A nanobody against a bacterial DUF433 protein

We start with a nanobody of 117 residues that has no well-defined predicted position on its target, a bacterial DUF433 domain-containing protein. All the structures and binding effects described here come from computer prediction, not from experiment.

The target sequence is: MSDLLARITIDPNVLHGRPCIRGMRISVSDVLAQLSSGASRDDVLHDYPYLEDADIDAVLAFAAKQADHPIIAAE

The starting nanobody is: QLQLVESGGGLVQAGGSLRLSCTASGSYYEMGWFRQGPGKEREFVASIISIGGSTYYVDSVKGRFTISRDNAKNTLYLQMNSLKSEDTAVYYCAADPGPDQPPEWHWGKGTRVTVSS

A model of the two together, with the target as the first chain:
Amino acid sequence: MSDLLARITIDPNVLHGRPCIRGMRISVSDVLAQLSSGASRDDVLHDYPYLEDADIDAVLAFAAKQADHPIIAAE
Amino acid sequence: QLQLVESGGGLVQAGGSLRLSCTASGSYYEMGWFRQGPGKEREFVASIISIGGSTYYVDSVKGRFTISRDNAKNTLYLQMNSLKSEDTAVYYCAADPGPDQPPEWHWGKGTRVTVSS
């Protein structure tokens, strides 16, 4: 198990069980939204100094793992 | 050093609206509103976090209350619509400087909201 993914925590008492970073009230989705809006990795780390460089890697690794699931849409 | 100043409380009839304001000194990761009704413990109402602007509400106020923030004025708002008598409480502004769990809330002095039937 990569130590990287251990940075992603899921606790029903933290942001209603959303995947979060190291038990903080920062979700994987929050970080992804920053990146998808065009913010660079360095911009995110500058603007949110409680984040570490490895947290960005953890978010991306978690997202990649989740995206590797079949999508079977009901029409 | 951390100061939170609420305003906007008052007496309003059921079905009415009020807008609460909270002006903060300094920058915070999360700001929100709690309330304490007569003989009850302080309870969470709504909050907004700085990353992404995500908002959270207790179920009893969803669809009626809207939390928002004006970063230029460093001011938090709570728009309260369709007010009910059970919304009667002292409303407290709360702020936490960092995202670590559990929150370390700093409190304002409160503003009273009374909803008459």

Residues are numbered sequentially along each chain, not by an antibody convention. Each candidate carries one substitution in the nanobody and is compared with the parent, meaning the best design so far.

We begin with G52→Y, which puts a large aromatic ring where there is no side chain. With the parent's placement uncertain, we cannot say what the glycine touches. The candidate ranks worse. It has no settled position either, so contacts offer no explanation.

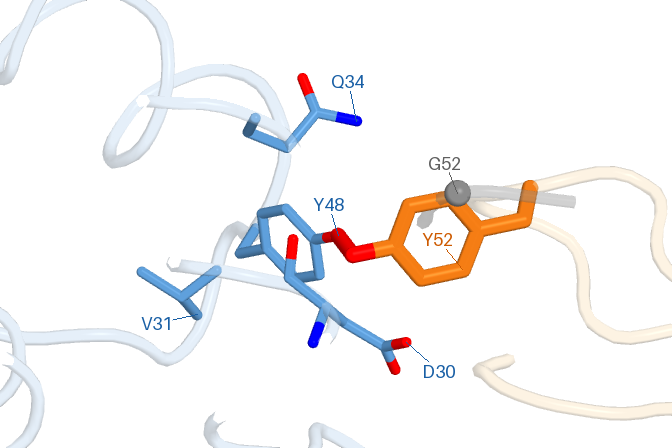
G52→Y near target D30, V31, Q34 and Y48, with the old residue in gray, the new one in orange and target residues in blue. Here and below, any dashes link polar atoms that lie close in one sampled model; the text counts only contacts that most of the models share.

At the same glycine, G52→S adds a small side chain with a hydroxyl. This is computed to be strongly favorable. The nanobody now takes a definite position, in which S52 rests against target D30 and hydrogen bonds to it. A short donor probably suits that carboxylate where tyrosine is too bulky and glycine has nothing to offer. We carry S52 forward in the new parent.

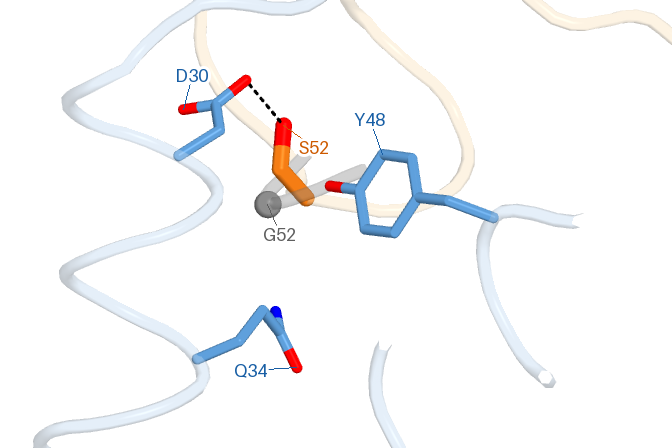
G52→S with target D30, Q34 and Y48.

Next comes Q101→P. The parent's glutamine lies against target V14 and R25, and forms hydrogen bonds with R25 and the backbone of N13. The substitution is predicted to be severely damaging, and the nanobody can no longer be placed reliably. Proline lacks the side-chain amide and also restricts the backbone, and either could be responsible.

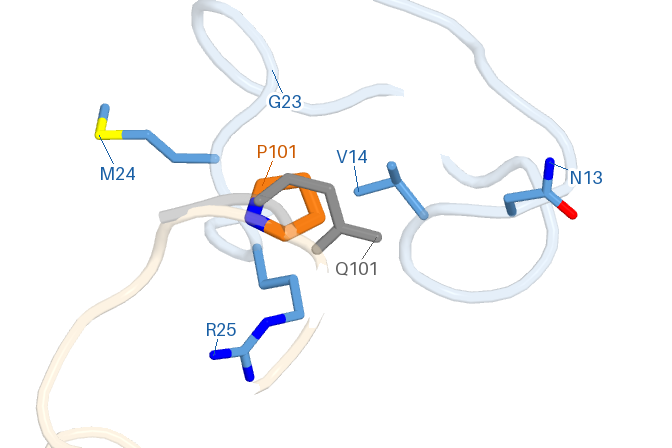
Q101→P with target N13, V14, G23, M24 and R25.

S54→G removes another serine hydroxyl that hydrogen bonds to target D30. This candidate ranks far worse, with no clear binding arrangement. The suggestion is that S52 alone is not enough at this aspartate, although glycine may also make the loop too flexible.

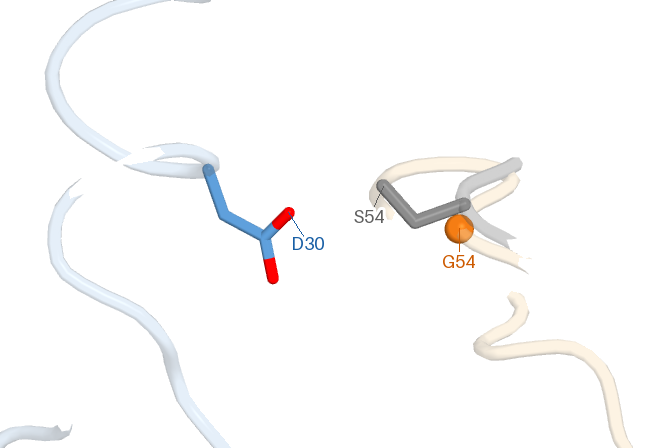
S54→G beside target D30.

Now consider D96→Y. The nanobody's aspartate forms a salt bridge with target R25, and tyrosine is larger and neutral. The exchange is computed to be highly unfavorable, leaving the geometry of the complex uncertain. The arginine probably needs a negative partner here, and there may be little room for a ring.

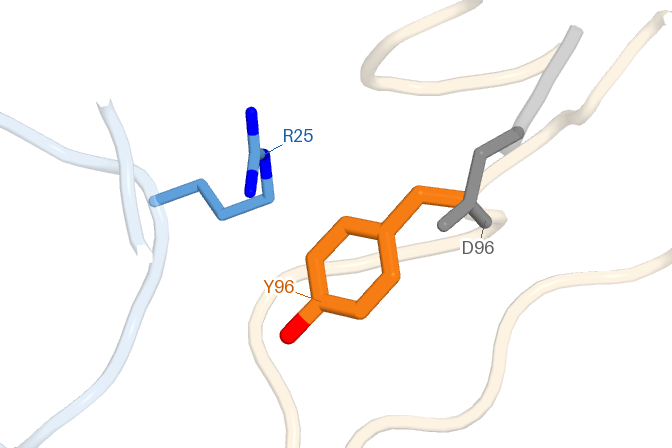
D96→Y beside target R25.

With S52→D, a carboxylate replaces the hydroxyl that bonds to target D30. The result ranks far below the parent and has no dependable placement. A likely reason is that aspartate cannot normally donate the hydrogen bond, and instead brings a negative charge up against another.

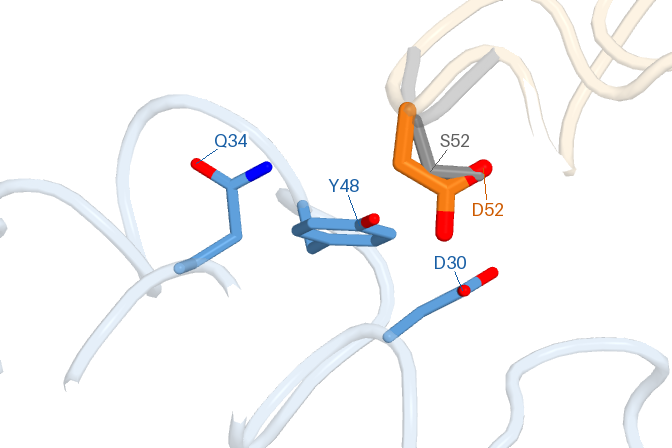
S52→D laid onto the parent's pose, with target D30, Q34 and Y48.

D100→Y changes a residue whose contact is a hydrogen bond from its backbone to target R25. The substitution is predicted to be highly advantageous. Y100 keeps that bond and lays its ring against target M24 and Y50, while nanobody Q101 loses its hydrogen bond to the backbone of target N13. Methionine and tyrosine make good neighbors for an aromatic ring, and covering them appears to outweigh the loss. The parent now carries both S52 and Y100.

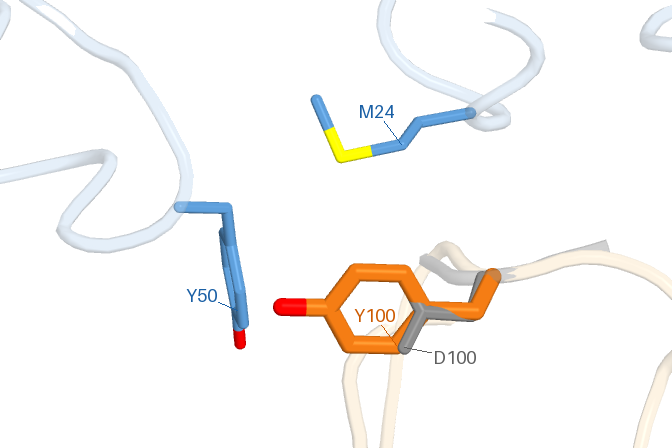
D100→Y with target M24 and Y50.

We move to Y56→R, at a tyrosine that sits against L15, H16 and R18 in a target loop. The candidate ranks far worse. R56 only grazes L15, and the effects spread: nanobody F44 loses contact with target H16, and S52 loses its hydrogen bond to target D30. The ring seems to help seat this whole side of the interface, and a positive charge may be unwelcome near target R18.

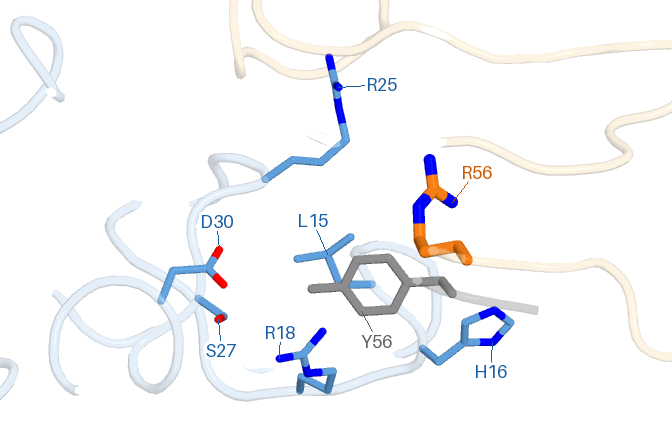
Y56→R with target L15, H16, R18, R25, S27 and D30.

In I51→S, a small polar residue replaces an isoleucine that leans on target D47 and Y48. This is computed to be very unfavorable. The serine still reaches Y48 but no longer touches D47, so it probably leaves unfilled some of the space that the branched hydrocarbon occupies.

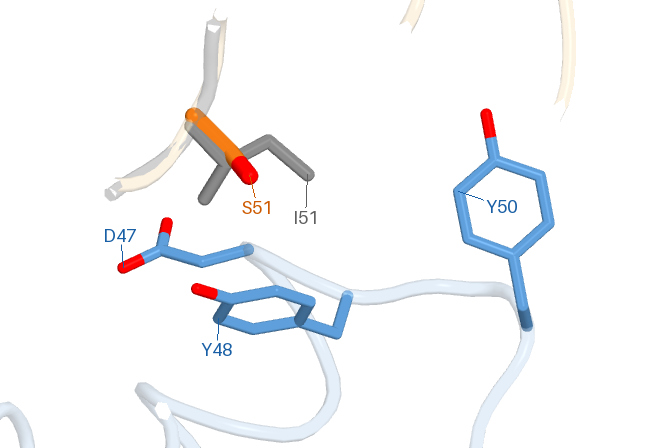
I51→S with target D47, Y48 and Y50.

S52→R puts a positive side chain in place of the serine bonded to the negative target D30. It is predicted to be strongly damaging. The arginine touches target D30 and A33, but forms neither a salt bridge nor a hydrogen bond. Opposite charges need suitable geometry to pair, and this side chain is probably too long to bring its tip to the carboxylate.

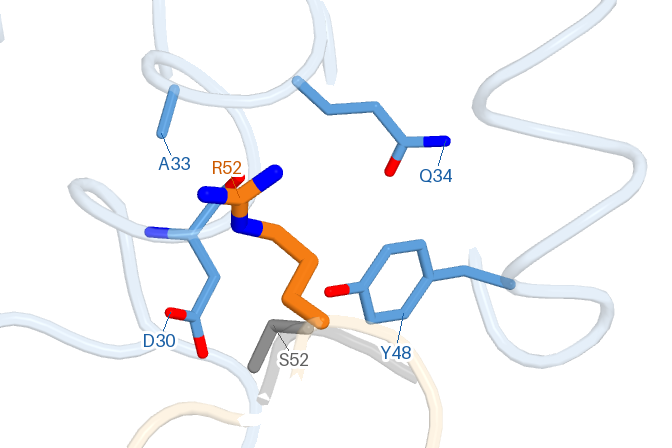
S52→R with target D30, A33, Q34 and Y48.

Y29→W trades one aromatic residue for a larger one. The tyrosine hydrogen bonds to the backbone of target R25 and nestles against R25, I26 and Y50. The candidate ranks worse, even though tryptophan keeps all of these contacts and adds target Y48. The contacts do not explain the drop, but they do show that touching more of the target need not improve a prediction.

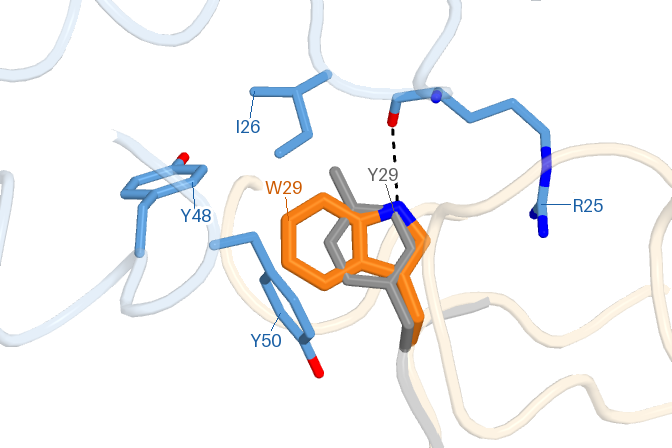
Y29→W with target R25, I26, Y48 and Y50.

P99→V alters a proline that fits against target M24, I26 and Y50 and shares a backbone-to-backbone hydrogen bond with R25. Valine is computed to be strongly unfavorable. It preserves those contacts, while nanobody Y29 shifts from target Y50 to Y48 and Q101 regains its bond to the backbone of target N13. None of this clearly accounts for so large a fall. Perhaps the rigid proline holds the loop in a useful shape.

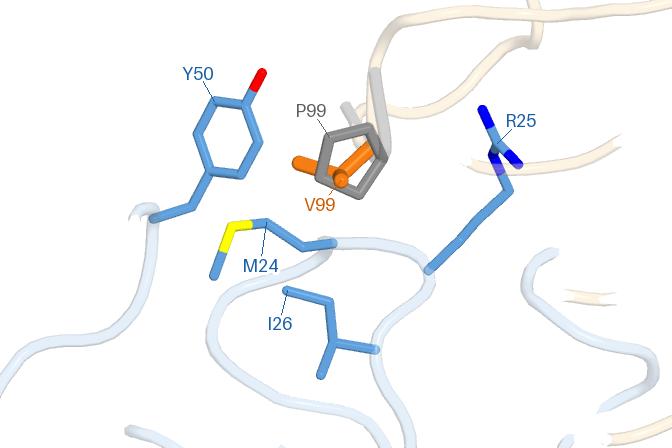
P99→V with target M24, R25, I26 and Y50.

Further along the loop is P103→Q, at a proline that only brushes target R25. This one ranks worse. The new glutamine makes fuller contact with R25, but nanobody Q101 stops resting against that arginine. The two glutamines may be competing for the same surface.

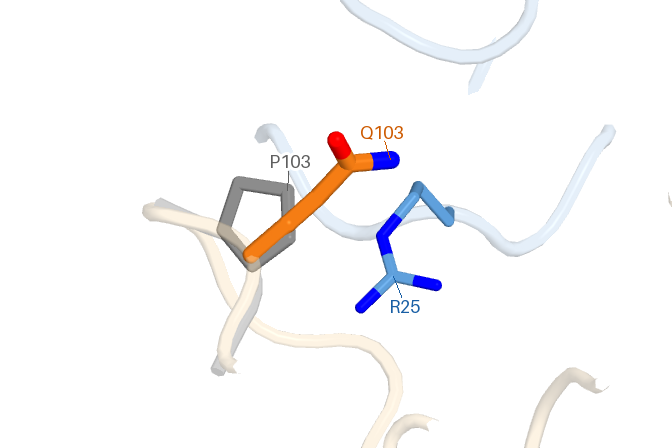
P103→Q beside target R25.

E30→P replaces a nanobody glutamate that forms a salt bridge with target R25. The predicted effect is severely damaging, and no trustworthy arrangement of the complex emerges. As at nanobody position 96, lost charge pairing is a plausible cause, though we cannot separate it from what proline does to the backbone.

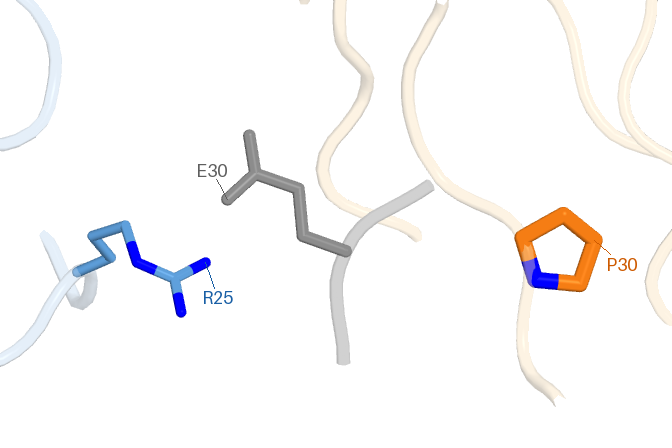
E30→P laid onto the parent's pose, beside target R25.

We return to position 101 with Q101→W. In the current parent, the glutamine touches target V14 and R25 and hydrogen bonds to R25. Tryptophan ranks far worse and leaves the nanobody's position unresolved. Like proline, it has no side-chain oxygen to accept a bond from arginine, which points to the amide as the useful feature. Its bulk may also interfere.

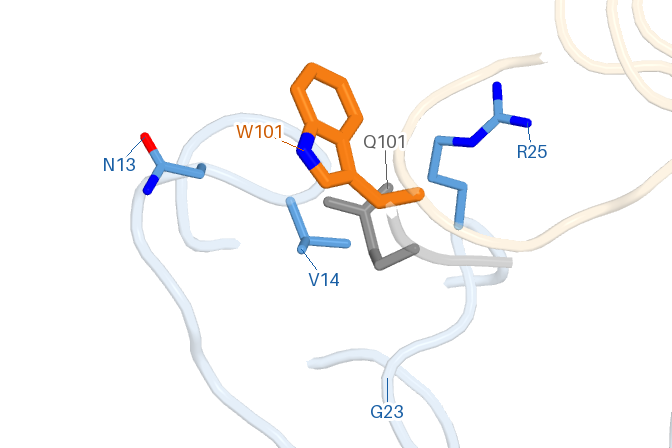
Q101→W with target N13, V14, G23 and R25.

S54→R brings a long, positive side chain to a position where serine hydrogen bonds to target D30. The substitution is computed to be highly unfavorable. R54 does form a salt bridge with D30, but it also comes close to the positive target R18, and nanobody S52 loses its bond to D30. The repulsion and the disturbed neighbor probably cost more than the bridge provides.

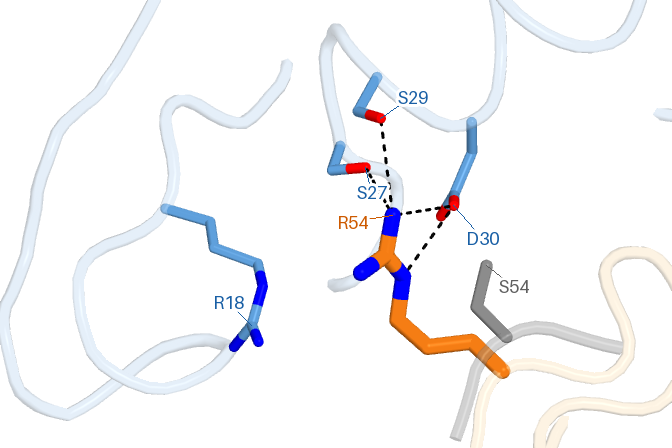
S54→R with target R18, S27, S29 and D30.

S52→D comes up again, now in the parent containing Y100, where the serine still touches and bonds to target D30. Once more it is predicted to be very damaging, with no reliable placement. The added aromatic contact elsewhere apparently cannot make up for setting two acids side by side.

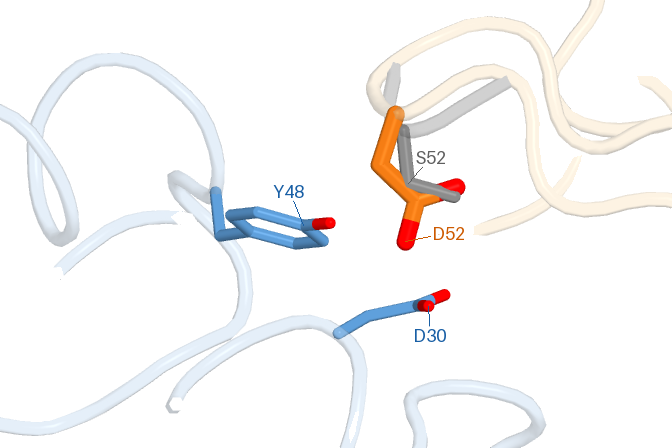
S52→D laid onto the pose of the Y100 parent, with target D30 and Y48.

I51→Q substitutes a longer, polar side chain for the isoleucine lying against target D47 and Y48. The candidate ranks far worse. Glutamine touches both residues and even adds a hydrogen bond to the backbone of D47, so contacts alone do not tell us why. Taken with the serine result, it suggests a preference for a nonpolar side chain, perhaps because a polar one must give up water to sit here.

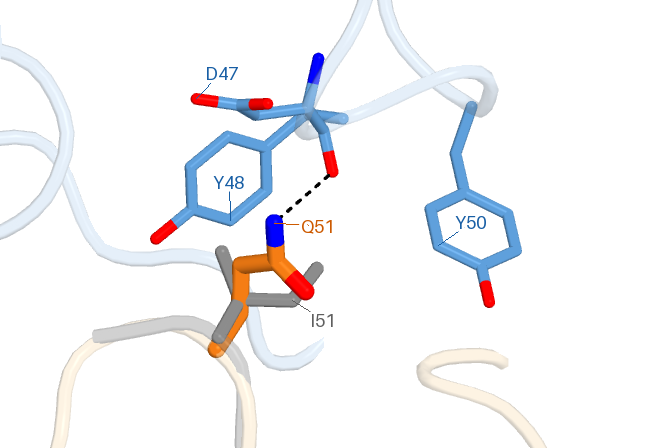
I51→Q with target D47, Y48 and Y50.

The best design of the series therefore combines G52→S and D100→Y. It ranks far better than the start, and its interface is predicted with moderate confidence.

Its sequence is: QLQLVESGGGLVQAGGSLRLSCTASGSYYEMGWFRQGPGKEREFVASIISISGSTYYVDSVKGRFTISRDNAKNTLYLQMNSLKSEDTAVYYCAADPGPYQPPEWHWGKGTRVTVSS

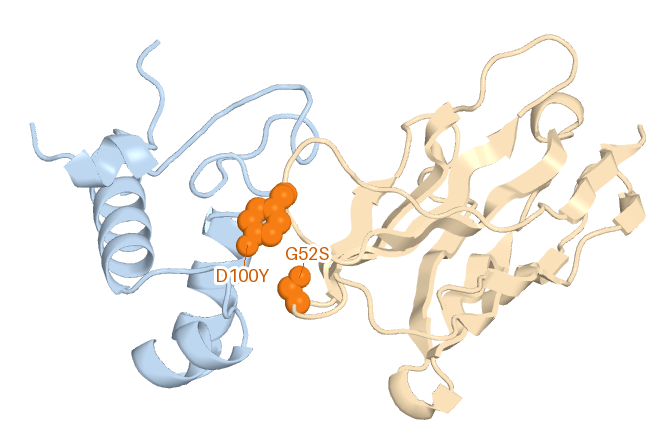
The whole final complex, with the target in pale blue, the nanobody in pale orange and the side chains of S52 and Y100 as orange spheres.

So what does this target want from a binder? Around target R25, the predictions favor negative side chains at nanobody positions 30 and 96 and a glutamine at 101, alongside hydrogen bonds from the backbone of G98, P99 and Y100. At target D30, they favor small hydroxyl donors, the serines at nanobody positions 52 and 54.

Around these polar contacts, they favor rings and nonpolar side chains that fit. Nanobody Y100 covers target M24 and Y50, while nanobody P99 and Y29 meet target I26 and Y50. Nanobody I51 lies against target D47 and Y48, and nanobody Y56 against target L15, H16 and R18.

The predictions argue against an acid or a bulky residue at nanobody position 52, arginine at 54 or 56, and polar replacements at 51. They also discourage removing the partners of target R25 and D30, enlarging nanobody Y29, or giving up the prolines at 99 and 103. An extra hydrogen bond or salt bridge is not enough in itself: the favored design adds contact while keeping the size, charge and shape that each position appears to need.